# Fitting a minibinder to a bacterial peptidase M15A domain

Oily side chains gain from being hidden from water, while charged ones pay for it unless they find a partner. This site, on a bacterial peptidase M15A C-terminal domain-containing protein, has both kinds close together. How should a 90-residue minibinder cover it?

Target sequence: MGNLSAHFSREEFACPCGCGLCEPKKELVDLLEEMRKTLGAPVRINSGLRCEAHNQAVGGKDSSAHLCGEAADVSAEGGEKLFSAARAGFLAGAKRIGIGKNFVHVDVSGALPSPRLWTY

Starting binder: MSKKEDVFDFLYALFLELDEDMSEKVKKDGKISKDDFEDMMDGKMDEFDDGFDEFFKDDDDDEDDAEDAKEFFKKLFKAIAEFMYDELNS

Modelled complex:
């Protein structure tokens, strides 16, 4: 049992700079719980909350969703895991999905262009 | 079970077939030419086109949504397949 939900805790979403940002939106946590259910396996969060300085340092362009706790980058190594994670995100209701080489970005942003699928 | 979930299961089955076909080609020939990859991809996309229409043939109110969904699924499949092709031939 995590401190945000059955499988997720604030520490998993923490901005790496140490600024203290670590509270994702409930809607995002609910999405990730549905994804975990579909995948049948633990979901590793590579990136959650980002402060503005960290977001700039990593070259984030659509990361206003990460700035607001509305996005997560889910680890997915290899084509099978990329497909499975994207499928899980879509079925869980993510409208915005980004495909990276080893991760899938999902977000619940209401303010950004939607629906959208892109590659990095 | 939603139509979207059924379509994903079908697409995933096609993805697994493509992965196996590419892996066997690499095992036999050491690599996959771009032309061979595109032929394999086109074959899977033809199968998807045929199967997708069956999922939505009785739903007249969703024609525009169905076409948008079809393009989304094809774009997703192609994007991931291209990452796999690059990985297998790197």
């Amino acid at each position: 049992m995590g401190n945000l939900s059955a499988h997720f805790s604030r520490e998993e979403f923490a901005c790496p700079c140490g600024c203290g940002l670590c509270e994702p939106k409930k809607e995002l946590v609910d999405l990730l719980e549905e994804m975990r259910k579909t995948l049948g396996a633990p979901v590793r969060i590579n990136s959650g909350l980002r402060c503005e300085a960290h977001n700039q340092a990593v070259g984030g362009k659509d990361s206003s969703a990460h700035l607001c706790g509305e996005a997560a980058d889910v680890s997915a190594e290899g084509g099978e895991k990329l497909f499975s994670a994207a499928r899980a995100g879509f079925l869980a209701g993510a409208k915005r999905i980004g495909i990276g080489k080893n991760f899938v970005h999902v977000d619940v942003s209401g303010a950004l262009p939607s629906p959208r699928l892109w590659t990095y | 079970m939603s139509k979207k979930e059924d379509v994903f299961d079908f697409l995933y089955a096609l993805f697994l077939e493509l992965d196996e076909d590419m892996s066997e080609k690499v095992k036999k020939d050491g690599k996959i030419s771009k032309d061979d990859f595109e032929d394999m991809m086109d074959g899977k996309m033809d199968e998807f086109d045929d199967g997708f229409d069956e999922f939505f043939k009785d739903d007249d109110d969703d024609e525009d949504d169905a076409e948008d969904a079809k393009e989304f699924f094809k774009k997703l499949f192609k994007a991931i397949a291209e990452f796999m092709y690059d990985e297998l031939n790197s």

The structures and effects on binding described here are computational predictions, and none has been measured.

The site spans a target helix carrying Gly79, Glu80, Leu82, Phe83, Ala86, Arg87, Phe90 and Leu91, strand residues including Ile99 and Leu117, and loops bearing Lys101 and Tyr120. The binder meets it with helix 1 (positions 4 to 19 below) and helix 3 (65 to 87). All mutations are in the binder, and each mutant is compared with the reference, the best design so far. Both chains begin with a Phe83, so watch whose is meant.

## 1. L11E/I80D

What happens when two aliphatic side chains become acids? Binder Leu11 rests on target Phe83, and Ile80 contacts the target's Gly79, Leu82 and Phe83.

Result: Predicted affinity decreases, and the starting design remains the reference. The mutant cannot be placed reliably on the target. Burying carboxylates against nonpolar groups is probably costly, though either mutation could be responsible.

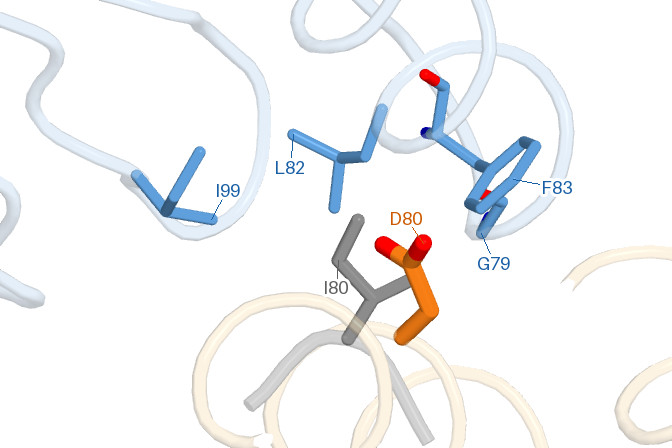
I80D beside target Gly79, Leu82, Phe83 and Ile99, with the old side chain gray, the new one orange and target residues blue. In every panel, a dashed line is a polar contact in that particular model; some don't hold up in repeat predictions, and the text doesn't count them.

## 2. F77L

Does a residue outside the contact surface matter? Binder Phe77, here changed to leucine, has no consistent contact with the target.

Result: A predicted gain makes F77L the reference. Leu77 only grazes target Phe83, which hardly explains it. The smaller side chain may let the binder's helices settle differently.

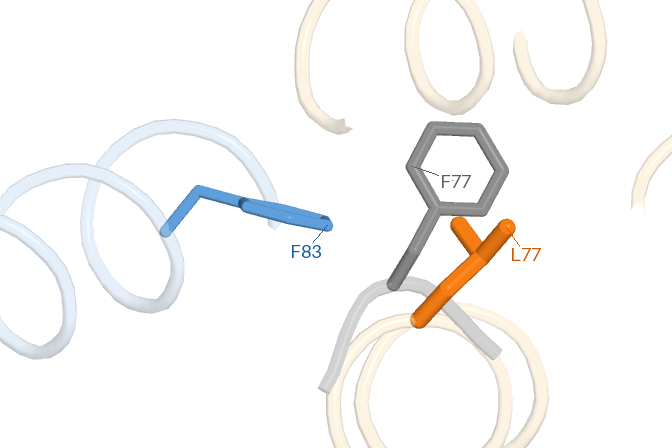
F77L near target Phe83.

## 3. D9Q

What does swapping an acid for a longer amide do? Binder Asp9 just brushes target Arg87.

Result: The mutation is expected to reduce affinity and is dropped. Its binding mode is uncertain. So faint a contact explains little, although a negative charge near the arginine may help.

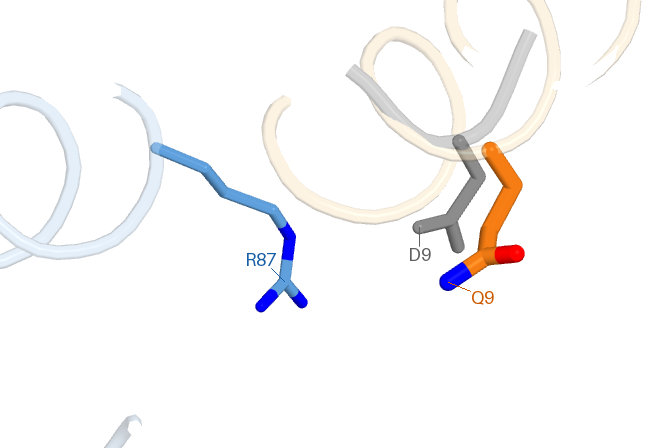
D9Q near target Arg87.

## 4. E5D/F8S/L76F

Can bulk move from one helix to the other? Binder Glu5, which contacts target Leu91, is shortened. Phe8, against target Ala86, Arg87 and Phe90, becomes serine. Leu76, among target Phe83, Ala86, Ile99 and Leu117, becomes phenylalanine.

Result: The trio brings a predicted loss and no dependable model of the complex. Serine could leave a gap and phenylalanine could crowd its neighbors, but the effects cannot be separated.

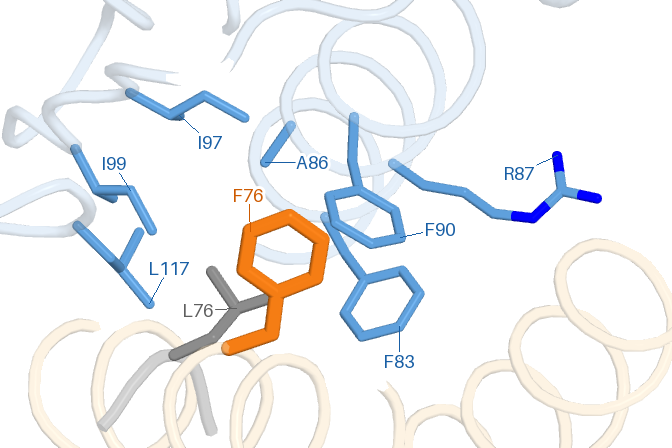
L76F with target Phe83, Ala86, Phe90, Ile99 and Leu117.

## 5. L11G/D65K

How do a deleted side chain and a reversed charge combine? Binder Leu11 leans on target Phe83, while Asp65 has no regular partner on the target.

Result: Predicted affinity is about the same, so the reference stands. Gly11 hardly reaches target Phe83, and Lys65 finds no partner either. Binder Phe73 now meets that target ring, perhaps compensating for the missing leucine.

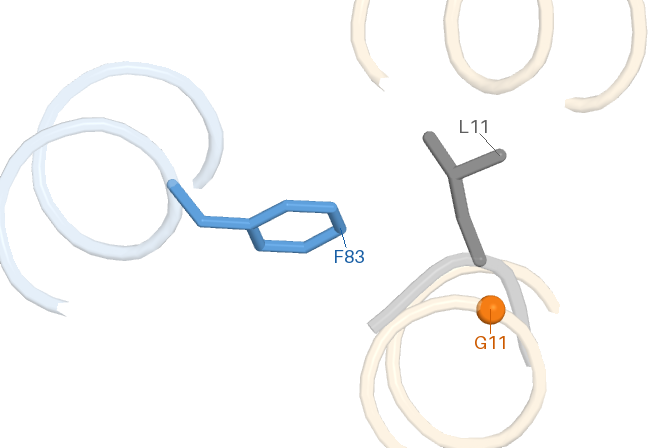
L11G beside target Phe83.

## 6. F8L/F72Y/F83D

What if three binder phenylalanines change together? Phe8 covers target Ala86, Arg87 and Phe90, Phe72 touches target Phe90 and Leu117, and the binder's Phe83 lies along target Ile99, Gly100 and Lys101.

Result: Predicted affinity falls sharply, leaving no trustworthy bound structure. Exchanging a ring for aspartate is the most drastic change chemically, but the other two mutations may contribute.

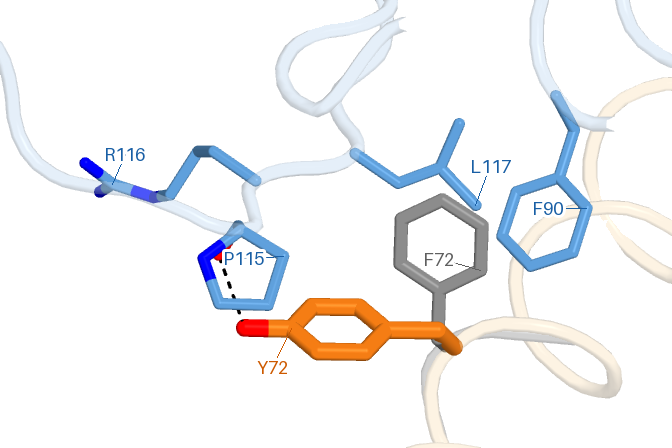
F72Y with target Phe90, Pro115, Arg116 and Leu117.

## 7. F8I/M84V

How do branched aliphatic residues compare at these positions? Binder Phe8 sits against target Ala86, Arg87 and Phe90, and Met84 against target Gly79.

Result: No clear change in affinity is predicted, and the reference is kept. Ile8 contacts target Phe83, Arg87, Phe90 and Leu91, while Val84 only skims Gly79. Position 8 apparently can do without a ring if its replacement covers similar ground.

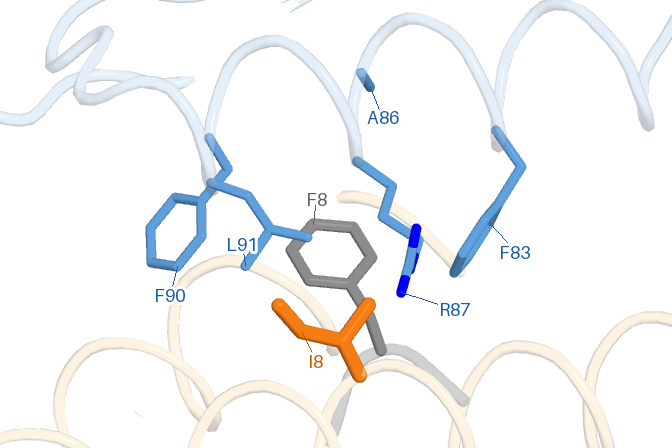
F8I among target Phe83, Ala86, Arg87, Phe90 and Leu91.

## 8. F15M

Can a flexible chain stand in for a ring? Binder Phe15 lies over target Gly79 and Phe83.

Result: Methionine is expected to reduce affinity and is not kept. The modelled placement is doubtful. Methionine is still hydrophobic, so its slender shape or the cost of ordering it may be the problem.

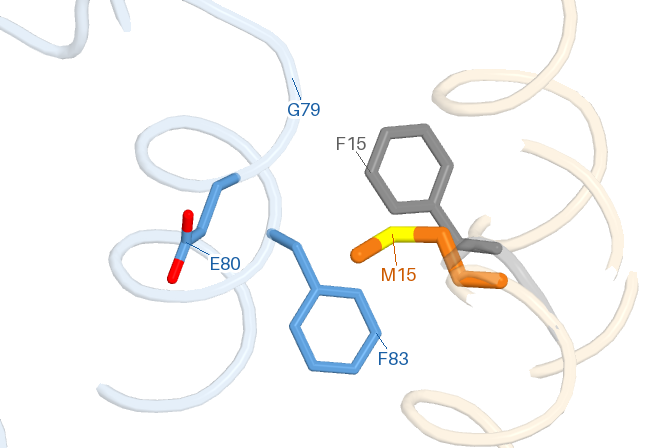
F15M near target Gly79, Glu80 and Phe83.

## 9. L77Y/F83Y

What do two tyrosines do in helix 3? Binder Leu77 grazes target Phe83, and the binder's own Phe83 contacts target Ile99, Gly100 and Lys101.

Result: Predicted affinity holds roughly level, and neither mutation is carried forward. Tyr77 rests against target Phe83. Tyr83 keeps the old contacts and hydrogen-bonds to the backbone of target Ile99. Meanwhile binder Phe8 loses target Phe90 and Leu11 loses target Phe83, so gains and losses may cancel.

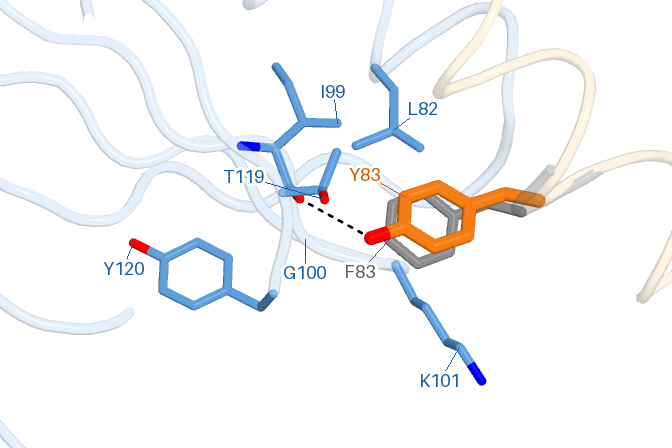
F83Y with target Ile99, Gly100, Lys101 and Tyr120.

## 10. L11F

How does an aromatic ring fare at position 11? Binder Leu11 contacts the ring of target Phe83.

Result: This single mutation gives a large predicted loss, with no reliable docking geometry. Since glycine was tolerated in mutant 5, the likeliest reading is that space here is limited.

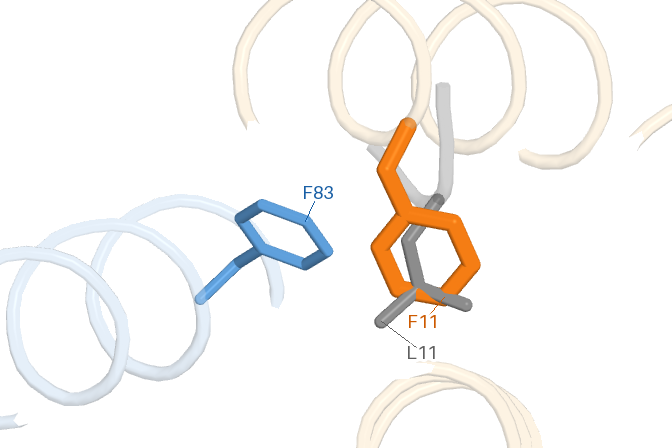
L11F beside target Phe83.

## 11. L11Q/F15M

What about an amide at 11 together with methionine at 15? Binder Leu11 and Phe15 both touch target Phe83, and Phe15 also reaches Gly79.

Result: Predicted affinity decreases, and the arrangement of the complex is uncertain. F15M alone already gave a predicted loss, so this says little about glutamine.

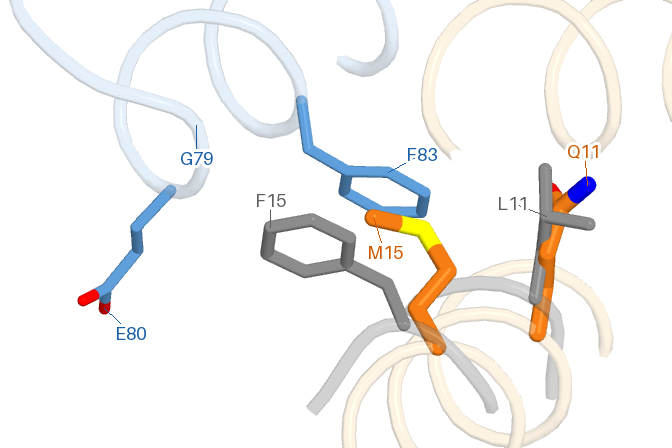
L11Q/F15M near target Gly79, Glu80 and Phe83.

## 12. L11M/I80Y

How does the site respond to longer side chains from both helices? Binder Leu11 meets target Phe83, and Ile80 sits against target Gly79, Leu82 and Phe83.

Result: The pair is expected to reduce affinity greatly, and no convincing complex emerges. Tyrosine may be too large for isoleucine's place, although Met11 could share the blame.

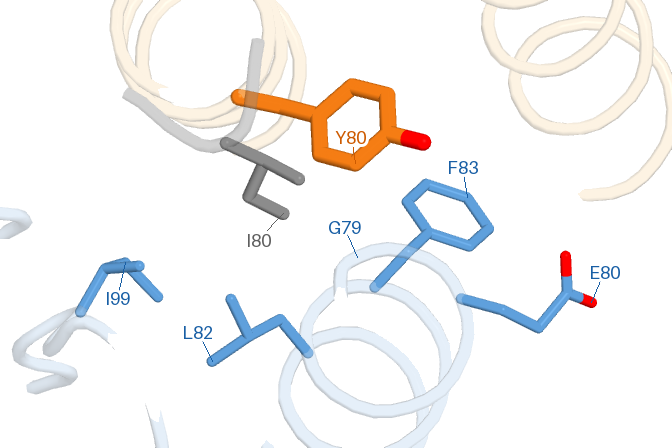
I80Y with target Gly79, Glu80, Leu82, Phe83 and Ile99.

## 13. E5R

Does the sign of the charge matter at position 5? Binder Glu5, here changed to arginine, lies against target Leu91.

Result: The reversal is a predicted loss, and the mutant's position on the target is unclear. A leucine contact does not account for that. Nearby target Arg87 may favor an acid over another positive charge.

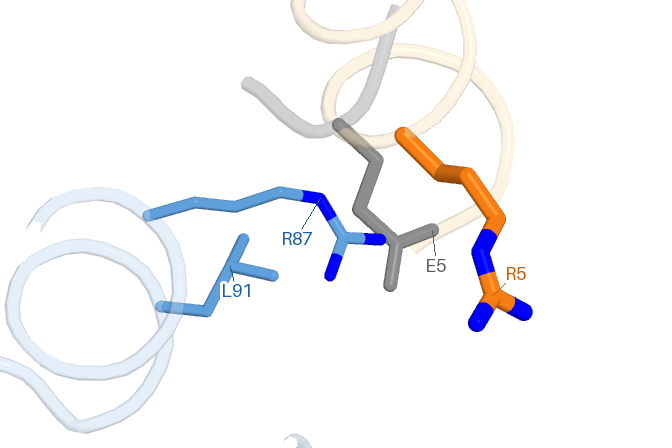
E5R near target Arg87 and Leu91.

## 14. E5A/F72E/I80P

What follows from placing alanine, glutamate and proline in the interface? Binder Glu5 touches target Leu91, Phe72 touches target Phe90 and Leu117, and Ile80 touches target Gly79, Leu82 and Phe83.

Result: Affinity is predicted to drop, with no well-defined binding mode. Glutamate puts charge on an oily patch and proline tends to disrupt helices. Either could contribute, as could losing Glu5.

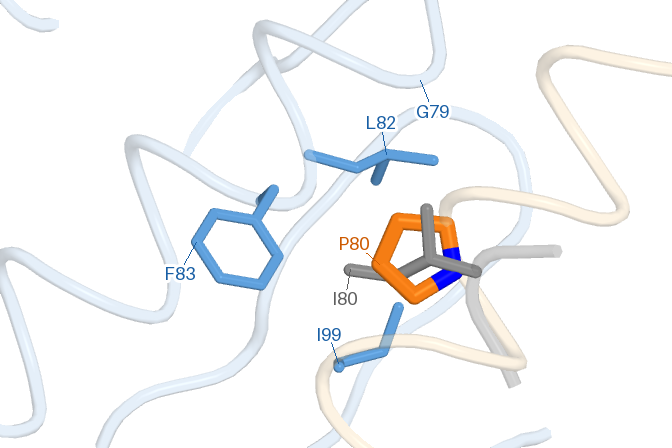
I80P with target Gly79, Leu82, Phe83 and Ile99.

## 15. D9N/L76R/A79S

How does a more polar helix 3 fare alongside a neutral position 9? Binder Asp9 brushes target Arg87, Leu76 nestles among target Phe83, Ala86, Ile99 and Leu117, and Ala79 contacts target Ile99.

Result: The predicted loss is large, and the reference is still F77L. No bound structure is dependable. Arginine in such nonpolar surroundings is the main suspect, though it is not tested alone.

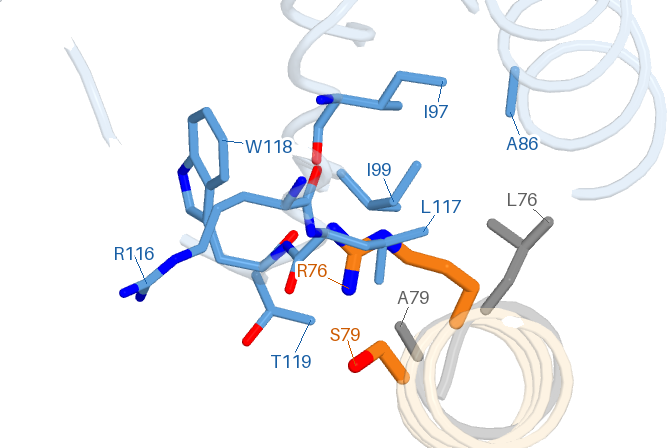
L76R/A79S, laid onto the earlier design's pose, near target Ala86, Ile97, Ile99 and Leu117.

## 16. F15L/K75F/E87D

What if one ring is removed, another added and an acid shortened? Binder Phe15 covers target Gly79 and Phe83, Lys75 only grazes target Leu117, and Glu87 forms a salt bridge with target Lys101.

Result: Predicted affinity increases greatly, and all three mutations enter the reference. Phe75 spreads across target Ile99, Leu117, Trp118 and Thr119, while binder Leu76 loses several contacts. Leu15 retains target Phe83, and Asp87 has no steady partner. The new ring's coverage of the strands is a plausible cause, but no mutant isolates it.

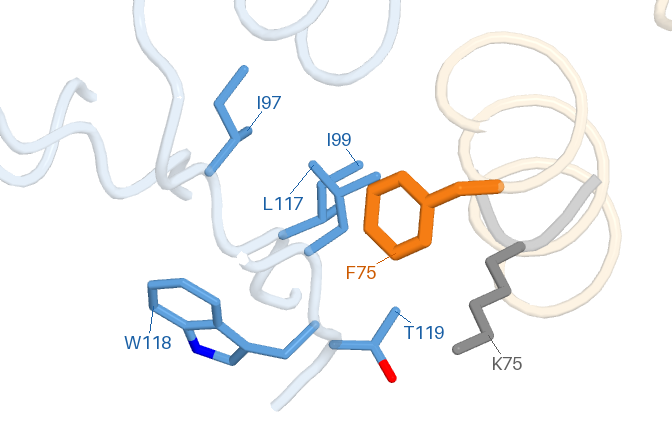
K75F with target Ile97, Ile99, Leu117, Trp118 and Thr119.

## 17. L11G/D19M

What happens when hydrophobic bulk moves along helix 1? Binder Leu11 touches target Phe83, whereas Asp19 makes no lasting target contact.

Result: The pair is expected to enhance affinity and becomes the reference. Gly11 has no steady contact, but Met19 reaches target Gly79. Binder Leu16 now meets target Glu80, Tyr12 hydrogen-bonds to it, and Phe73 joins target Phe83. Met19 may extend the interface while glycine lets the helix shift, though their shares are unknown.

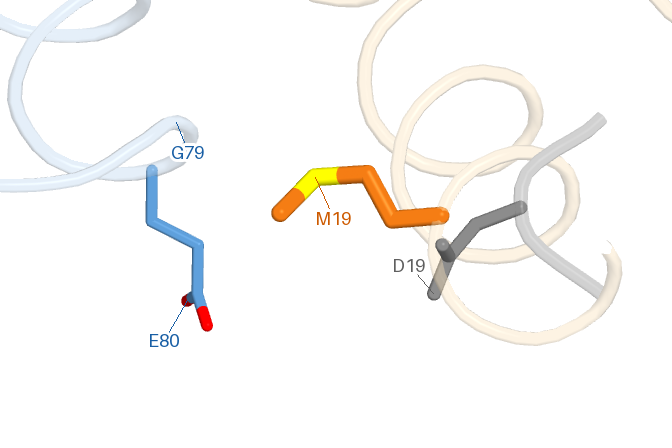
D19M near target Gly79 and Glu80.

## 18. F83V

How does valine compare with a ring at binder position 83? The phenylalanine there runs along target Ile99, Gly100 and Lys101.

Result: A steep predicted loss follows, so the phenylalanine stays. Of those partners, Val83 reaches only Lys101. It seems too short to cover the end of the strand and the adjoining loop.

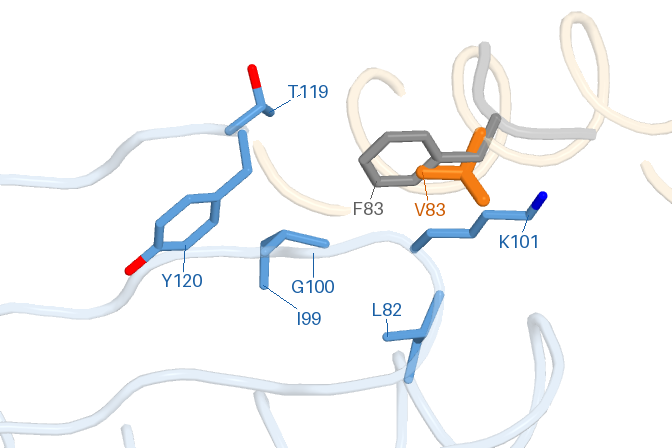
F83V with target Ile99, Gly100, Lys101 and Tyr120.

## 19. F10L/F83Y

What does tyrosine at 83 do when paired with leucine at 10? Binder Phe10 has no consistent target contact, and binder Phe83 lies against target Ile99, Gly100 and Lys101.

Result: Predicted affinity increases, and both mutations are kept. Tyr83 preserves the ring's contacts and hydrogen-bonds to the backbones of target Ile99 and Tyr120, while Leu10 stays off the interface. Those bonds may help, but F83Y was also part of mutant 9, which showed no predicted gain. Leu10 or the changed background could matter too.

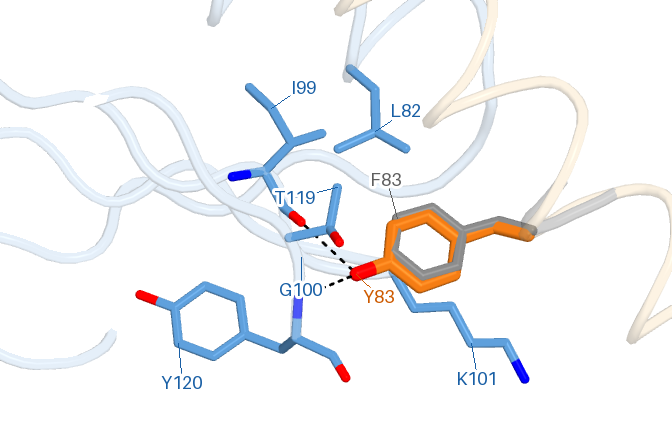
F83Y with target Leu82, Ile99, Gly100, Lys101, Thr119 and Tyr120.

## What this target wants

Mutant 19 is the best design overall, carrying F10L/L11G/F15L/D19M/K75F/F77L/F83Y/E87D. Its interface is modelled with confidence, and its predicted affinity is far above that of the start.

Final binder: MSKKEDVFDLGYALLLELMEDMSEKVKKDGKISKDDFEDMMDGKMDEFDDGFDEFFKDDDDDEDDAEDAKEFFKFLLKAIAEYMYDDLNS

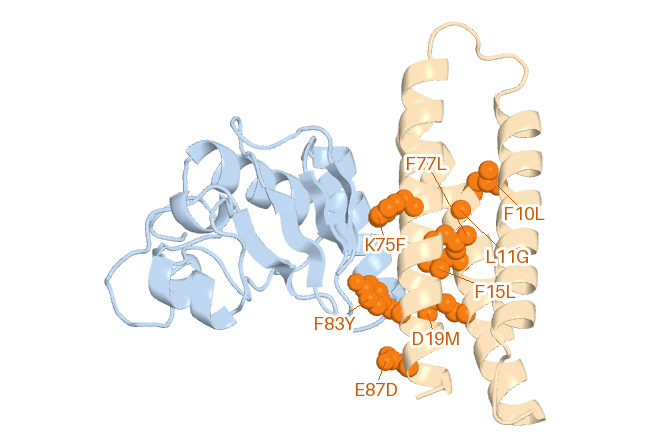
The final complex, with the target pale blue, the binder pale orange and side chains that differ from the start as orange spheres.

The predictions favor nonpolar cover for the target helix, especially its Phe83 and Phe90. Binder Phe8, Leu15, Phe72, Phe73, Leu76 and Ile80 supply it, and Met19 extends it to target Gly79. Isoleucine also appears acceptable at position 8.

Along the target's strands and loop, the predictions favor aromatic rings: binder Phe75 over target Leu117, Trp118 and Thr119, and phenylalanine or tyrosine at binder position 83, where a hydroxyl can reach the target backbone.

At the edges, they favor keeping the binder's acids at 5 and 9. Binder Tyr12 hydrogen-bonds to target Glu80, and in the final model Asp87 forms a salt bridge with target Lys101.

The clearest things to avoid, each a predicted loss on its own, are phenylalanine at binder position 11, methionine at 15, valine at 83, arginine at 5 and glutamine at 9. Charge or extra bulk at 72, 76 and 80 also looks unfavorable, though that evidence comes only from combined mutations.